Target, ankyrin repeat and BTB (POZ) domain containing 1, isoform CRA_a, from Rodentia: MALAAALISASVWLTPASSATSDYFRALLDDHFRESEEPVASGDPPVVTLHDISPDIFTHVLYYVYSDHTELPPELAYDVLSVADMYLLPGLKRLCGRSLAQLLEEDSVVGVWRIAKLFRLARLEDQCTEYMAKVIEKLVEREDFVEAVREEAAAVAARQETDSIPLVDDIRFHVASTVQTYSAIEEAQQQLRALENLLVSIGLDC
Starting binder, a 67-residue minibinder: SMSKEERLQVMLELFRERFRRRKNSGVSDERLVAYFLKFLVRRKEKGMPNSDLQAMVEVVKDVLEEN

Co-folded model of the target and the binder:
């Protein structure tokens, strides 16, 4: 593992085709080579140790750097995003966010929204609340969405801001702002009523 | 289909109706404005055009002047 990771890091460092890597990440790889300090006369290859990055996750990071495109499996998106955030790789964070946005479904949107908030991905967060608005009449029946609303309400109460739940405000905005036809106005009002009914049923007045 | 201006007017009317309902339910004008300002900042950060934001400001001013 450590030797294979060292050889992969050396190969990436030596390739001129990489174009999307942050200066910080390249400096990190360079420092690992210098810390090796293996004598040239020894005949043994130098050993480079990479700290605490899973080989699978590191391989995805290197593949992005080399290939300049990504199709991240959803099950790996959180881990790759975590590495991109830790090592200040904003291009990779953006690509992770774009990959996650393409996977939005009724059963995944709350989970993706939580990731967007955790990593402060404002565009992804807004894409999640836009999707939630489109399916809000079904979403209010889902326990994961109800729990997300309760969690946000509790966080607002802890900050003594009892009127403004950002999740709810964003959904209302998207319902209202994306009406495309006159016949859709009644549908938008039904969507707002479904959200209001949920809020009342869980004791929220917002 | 609706023009961009027509879509804006529908959004403003739905927002006006909600804002009016909150005022009529007893929320103080001070709290309504505080909520609205936080909402504006959030939408500005997410890329809403200043002209649309100003239109929303005018809606809020209109509702607060209703008595």

The site lies mostly on helices and loops of the target's second half, with a small contribution from around Ala122 to Asp126. Two kinds of surface sit side by side. One is greasy: Phe173, Ala176, Val179 and Ile185. The other is acidic: Asp126, Asp163, Asp170 and Asp205. The binder answers with its first two helices. Helix 1 lays Val10, Met11 and Leu14 on the greasy part, while arginines on both helices face the acids. At the binder's start, the backbone of Met2 pairs with the backbone of the target's Gln180.

Every shift in binding described here is the output of a computer model judging predicted complexes; nothing has been measured. Each step tries one or two replacements on the template, the best design so far.

The first step is R18K+R43Q. In the template, Arg18 lies against the target's Arg172, despite the like charges, and its side chain hydrogen-bonds to the backbone of Cys206. Arg43 forms salt bridges with Asp126 and Asp170 and rests on Phe173. The pair ranks far lower, so the template stays. The model finds no trustworthy placement for the variant, which leaves no new contacts to read. Perhaps lysine, though still positive, cannot replace arginine's broader head group at position 18.

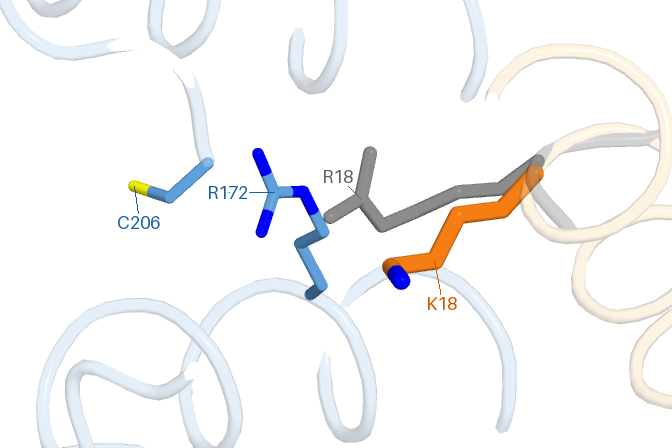
R18K, with the old side chain gray, the new one orange and the target's Arg172 and Cys206 blue; the variant is laid onto the earlier design's pose. The close-ups each come from a single predicted structure, whose polar contacts are dashed; a bond that most other predictions lack is treated as absent in the text.

Next comes M2A+R31H. Met2 touches the target's Gln180, Thr181 and Tyr182 as well as making its backbone pairing, and Arg31 forms a salt bridge with Asp163. Together the replacements are predicted to be very harmful, and neither is kept. Again the variant has no reliable pose. A likely contributor is alanine's small size, which leaves little side chain to cover the target at position 2.

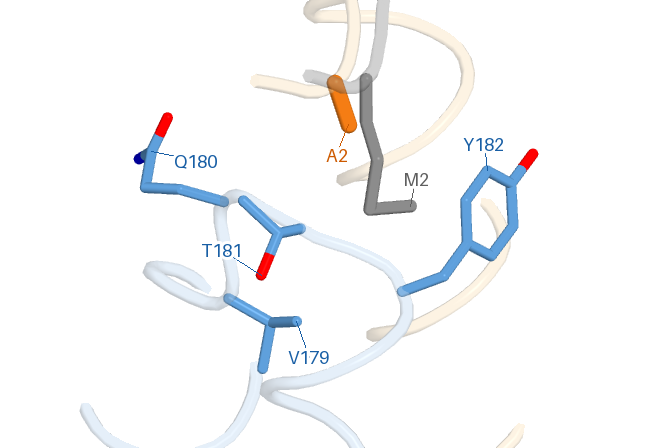
M2A laid onto the earlier design's pose, with the target's Val179, Gln180, Thr181 and Tyr182.

The third step is L14Q+R42Q. Leu14 sits on the target's Ala176; Arg42 lies on Pro166 and forms a salt bridge with Asp170. This pair is predicted to diminish binding severely, and the template is unchanged. With no dependable model of the variant, the reason must be inferred: glutamine puts a polar group on a greasy patch at 14 and gives up a positive charge at 42.

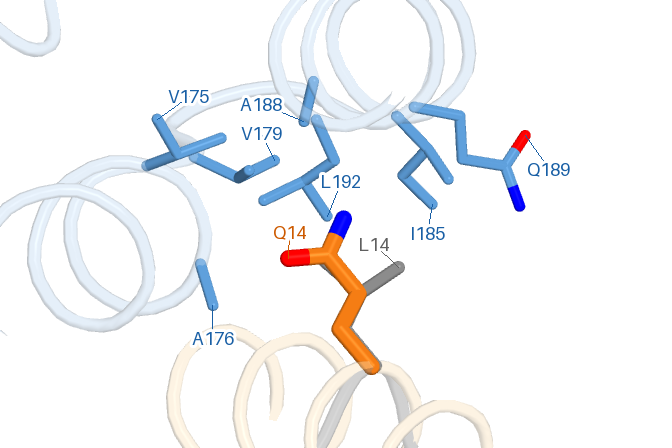
L14Q laid onto the earlier design's pose, with the target's Val175, Ala176, Val179, Ile185, Ala188, Gln189 and Leu192.

In F39Q+R43V, both old residues touch the target's Phe173, and Arg43 also holds its salt bridges to Asp126 and Asp170. The outcome is level with the template: the pair is predicted to be harmless, but it is not carried forward. Gln39 now rests on Asp169, and Val43 stays on Phe173. The binder's Lys46 moves against Asp170 and Phe173, which may help make up for the lost charge.

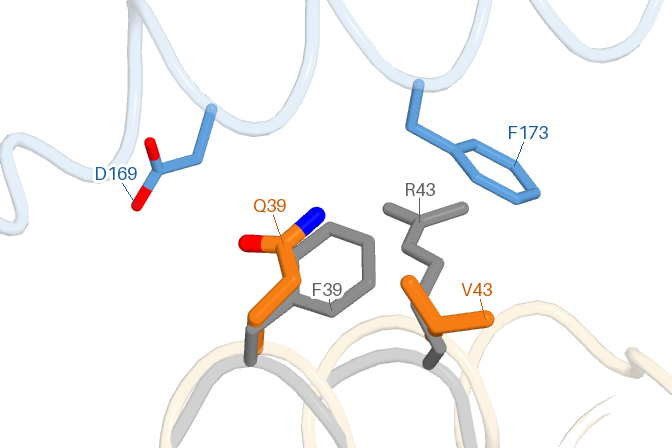
R43V and F39Q with the target's Asp169 and Phe173; the old binder is laid onto the new pose.

V10M+R18A returns to helix 1. Val10 packs against the target's Val179 and Ile185, and Arg18 has the Arg172 and Cys206 contacts already described. The variant ranks far below the template, which stays in place. No pose is reliable enough to show what changed. Alanine cannot reproduce arginine's reach or its hydrogen bond, a plausible part of the loss, though methionine's share is unknown.

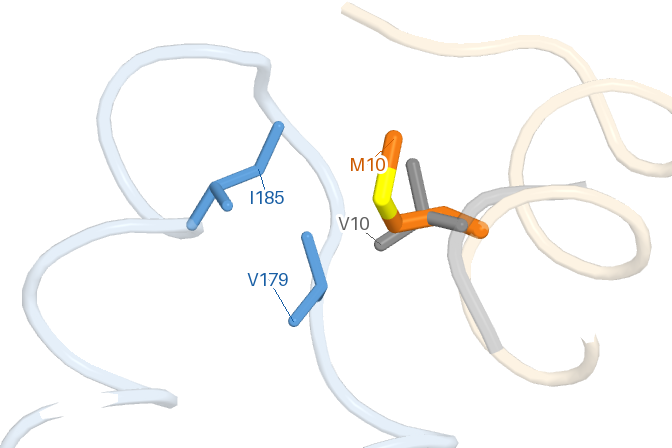
V10M with the target's Val179 and Ile185.

The sixth step, K46R+M48W, works at the end of helix 2 and the loop after it. Lys46 hydrogen-bonds through its side chain to the backbone of the target's Ala122 and lies on Asp126; Met48 touches Phe173. The pair ranks lower, and the template holds. Arg46 gains a salt bridge with Asp170 but loses both old contacts, while Trp48 still covers Phe173. The binder's Arg43 also loses its salt bridge to Asp126. The new charge pairing may simply not repay what is given up around Asp126.

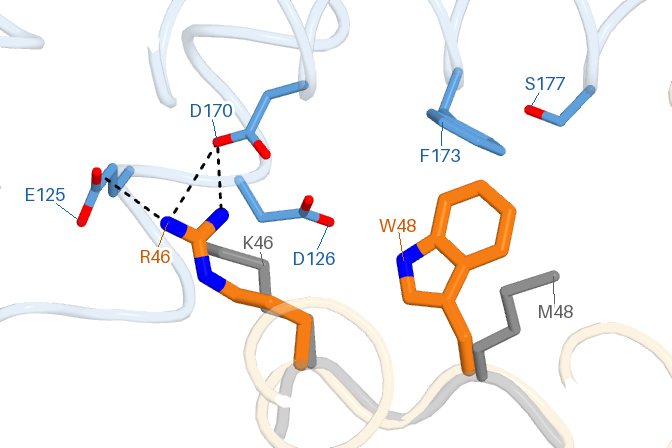
K46R and M48W with the target's Glu125, Asp126, Asp170, Phe173 and Ser177; the old binder is laid onto the new pose.

S1R+M2T changes the binder's first two residues. Ser1 only grazes the target's Gln180, whereas Met2 makes the contacts with Gln180, Thr181 and Tyr182. The prediction is a large drop in binding, so neither replacement is kept. The variant's placement is too uncertain to interpret. Threonine is shorter and more polar than methionine, which probably suits this contact less well.

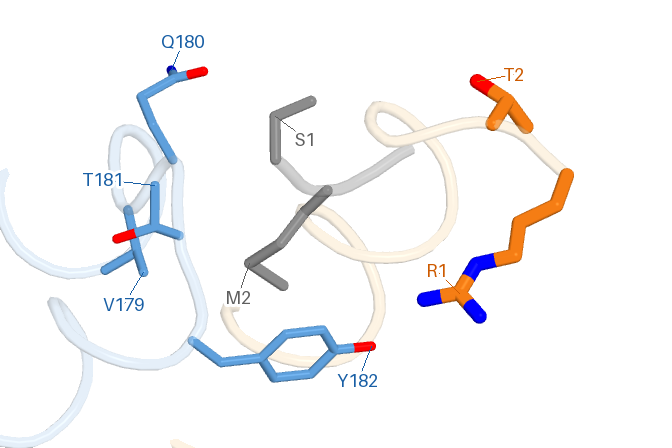
M2T and S1R laid onto the earlier design's pose, with the target's Val179, Gln180, Thr181 and Tyr182.

Y35T+E65A joins a helix 2 position to one on helix 3. Tyr35 rests on the target's Ser164; Glu65 has no steady contact with the target. The pair ranks far higher and becomes the new template, so Thr35 and Ala65 are carried forward. Thr35 still touches Ser164, and Ala65 touches nothing on the target. A smaller side chain may fit better at 35, but the contacts do not explain so large a gain, and the two replacements are never separated.

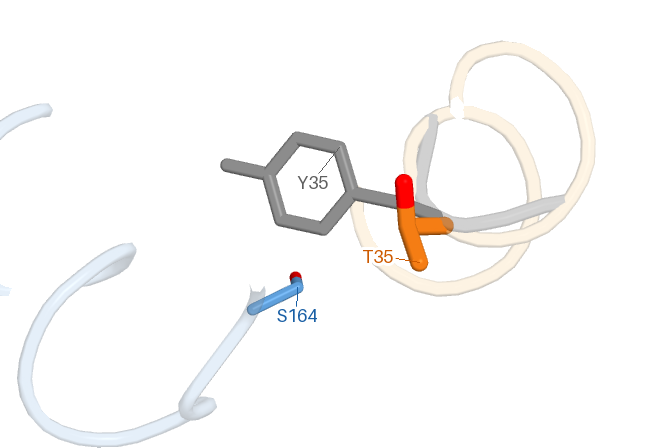
Y35T with the target's Ser164; the old binder is laid onto the new pose.

On this template, M2N+R31S is tried. Met2 keeps its familiar contacts, and Arg31 now lies on the target's Glu161 as well as pairing with Asp163. The result is far worse than the template, which stays. Asn2 loses steady contact altogether and Ser31 only brushes Thr162. The binder's Glu6 shifts its hydrogen bond from the side chain of Tyr182 to its backbone. Polar asparagine is probably a poor substitute for a greasy side chain at position 2.

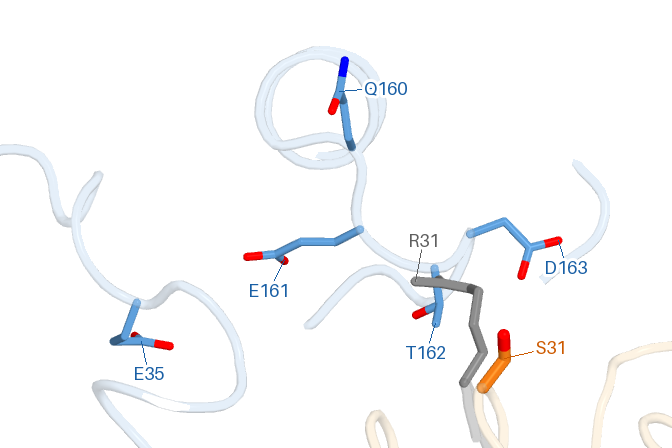
R31S with the target's Glu35, Gln160, Glu161, Thr162 and Asp163.

M2Q+K44Q tests another polar residue at position 2. Lys44, on helix 2, rests on the target's Trp13. Binding is predicted to diminish, though less drastically than in the previous step, and the template remains. Gln44 keeps the Trp13 contact, but Gln2 has no steady one. Elsewhere, Glu6 loses its hydrogen bond to Tyr182 and Arg21 its salt bridge to Glu196. The loss of greasy contact at 2 is again a reasonable suspect.

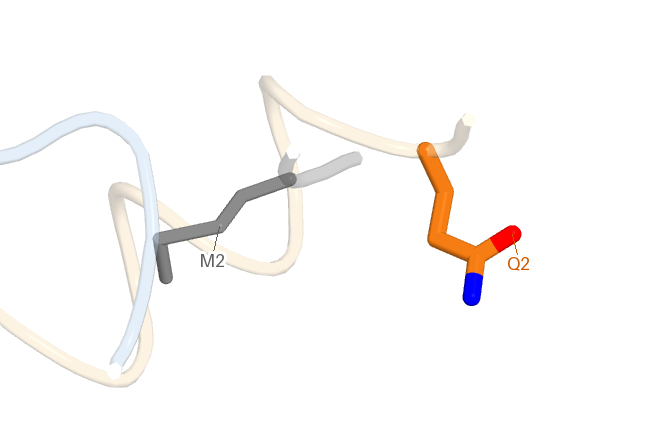
M2Q, with the old binder laid onto the new pose; no target residue is close enough to be drawn.

E6L+R31D alters a hydrogen bond and a salt bridge: Glu6 bonds with the target's Tyr182, and Arg31 pairs with Asp163 and touches Glu161. The variant ranks far lower and is set aside. Leu6 still packs on Tyr182 but cannot hydrogen-bond through its side chain; Asp31 touches Thr162. Putting a negative charge near Asp163 and Glu161 likely causes repulsion.

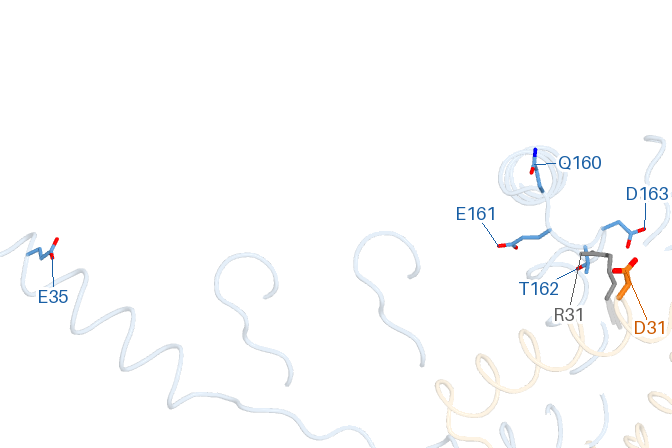
R31D with the target's Glu35, Gln160, Glu161, Thr162 and Asp163.

Now R22P+K38Q. Arg22 forms a salt bridge with the target's Asp163; Lys38 forms one with Glu161, although Arg159 brings a like charge close. The pair is predicted to be strongly harmful, and the template stands. Neither new residue keeps a steady contact. The binder's Arg7 gains a hydrogen bond to Gln180 and Arg18 a salt bridge to Asp169, but Arg18 lets go of Cys206. Removing two positive charges from an acidic surface is the simplest explanation.

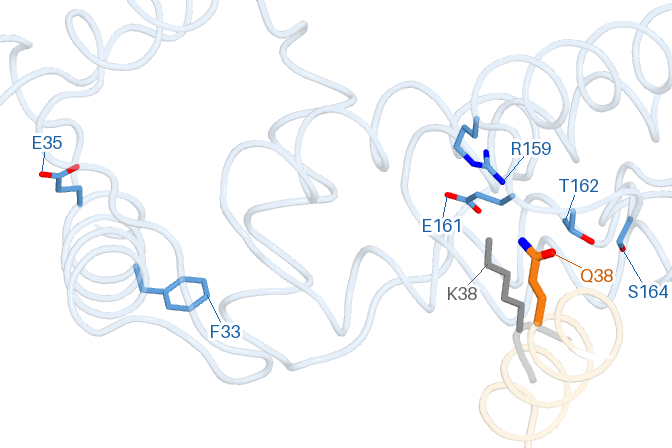
K38Q with the target's Phe33, Glu35, Arg159, Glu161, Thr162 and Ser164.

M2L+K61A puts another greasy residue at position 2. Lys61, on helix 3, packs against the target's Leu7. The pair ranks lower than the template, so neither replacement is adopted. Leu2 preserves every contact Met2 had, including the backbone pairing, while Ala61 barely reaches Leu7. The binder's Val57 moves onto Leu7, and Arg31 gains a hydrogen bond to the backbone of Glu161. The shortened side chain at 61 is the likelier weak point, but this step alone cannot prove it.

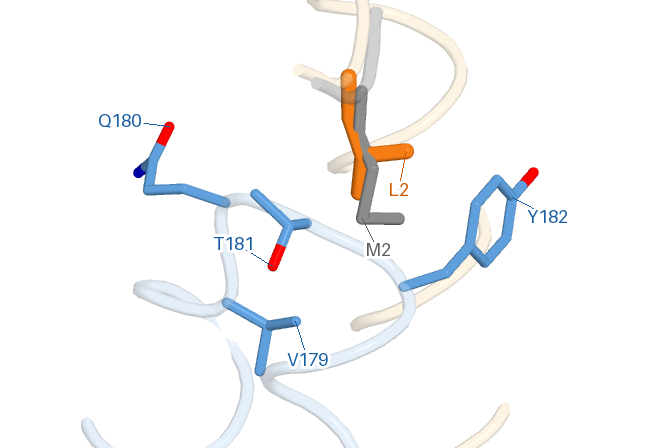
M2L with the target's Val179, Gln180, Thr181 and Tyr182.

K38G+R42Y replaces two positive residues on helix 2: Lys38, paired with the target's Glu161, and Arg42, paired with Asp170 and resting on Pro166. The predicted loss is large, and the template is retained. Gly38 just grazes Thr162 and Ser164. Tyr42 packs on Pro166, Asp169 and Asp170 and hydrogen-bonds to Asp170, so contact at 42 is not lacking. What disappears is the charge at both positions, a probable cause.

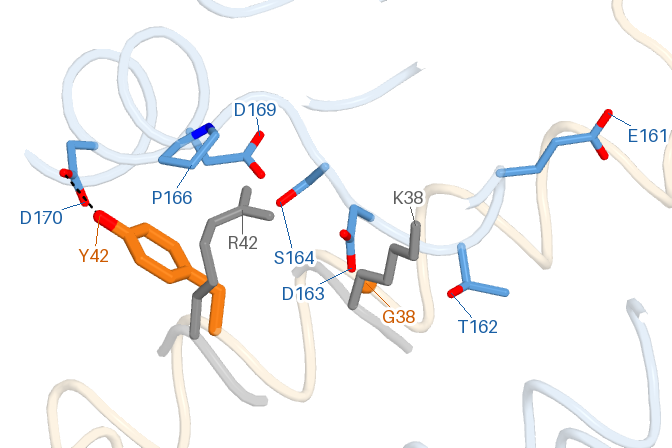
R42Y and K38G with the target's Glu161, Thr162, Asp163, Ser164, Pro166, Asp169 and Asp170.

M2L+L14F brings leucine back at position 2, alongside a replacement at Leu14, which sits on the target's Ala176. This pair is predicted to boost binding, and both replacements enter the template. Leu2 again matches Met2's contacts. Phe14 reaches Ala176, Ile185, Ala188, Gln189 and Leu192, while Glu6 loses its hydrogen bond to Tyr182. The larger aromatic ring probably helps by covering more greasy surface, though the two replacements are not tested apart.

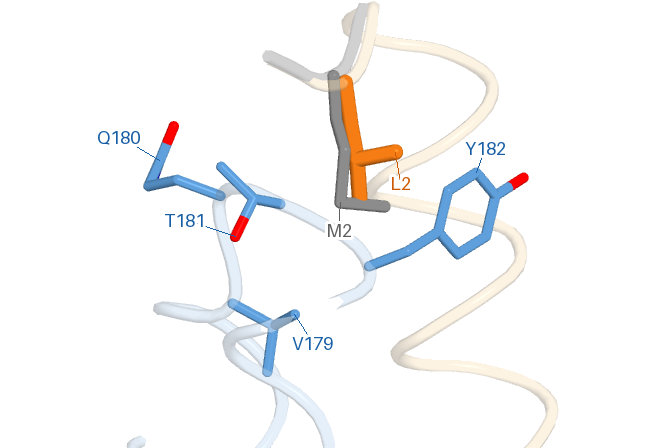
M2L with the target's Val179, Gln180, Thr181 and Tyr182.

The last step is R21L+R31A. Arg21 forms a salt bridge with the target's Glu196. Arg31 pairs with Asp163, touches Glu161 and hydrogen-bonds to the backbone of Gln160. The variant ranks about equal to the template, which is kept. Neither new residue has steady contact, but the binder's Arg18 takes up a salt bridge to Glu196 and Arg22 one to Asp205. Neighboring arginines may therefore cover for the missing charges.

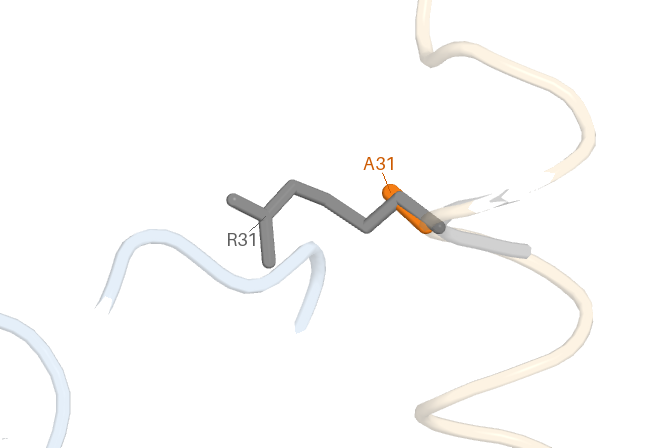
R31A, with the old binder laid onto the new pose; no target residue is close enough to be drawn.

The best design overall carries M2L, L14F, Y35T and E65A: SLSKEERLQVMLEFFRERFRRRKNSGVSDERLVATFLKFLVRRKEKGMPNSDLQAMVEVVKDVLAEN

It ranks far higher than the starting binder, and its predicted interface is a confident one. Whether it binds in reality is unknown.

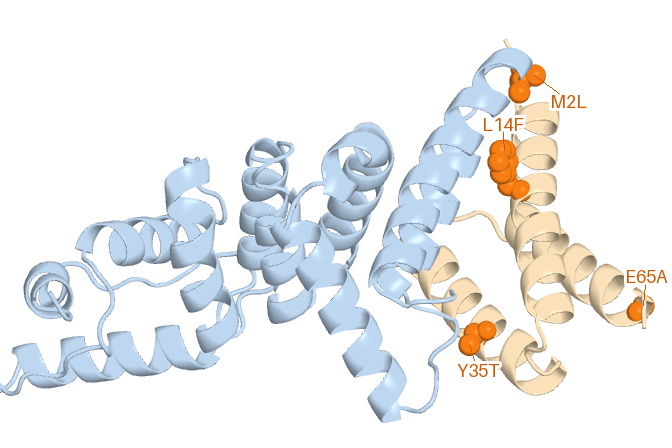
The whole final complex, with the target pale blue, the binder pale orange and the side chains that differ from the start shown as orange spheres.

For this target, the predictions favor a greasy helix 1 flanked by positive charge. Position 14 wants a large greasy side chain to cover Ala176 and its neighbors; phenylalanine appears in a gain, glutamine in a large loss. Position 2 favors leucine or methionine: alanine, threonine, asparagine and glutamine all appear in losing pairs. Val10 and Met11 complete the greasy strip, although Met11 is never varied and Val10 only once, in a pair.

Around this strip, arginine at 18 and 42 and lysine at 38 look worth keeping, since every replacement tried there falls in a pair that ranks far lower. Arg22 belongs with them on thinner evidence. Positive charge is more dispensable at 43, where valine is tolerated alongside F39Q, and at 21 and 31, where leucine and alanine are tolerated together. Aspartate at 31 is best avoided, as it faces the target's own acids. At 35, a small threonine is compatible with the largest predicted gain. Because the replacements came in pairs, these remain preferences to test one at a time.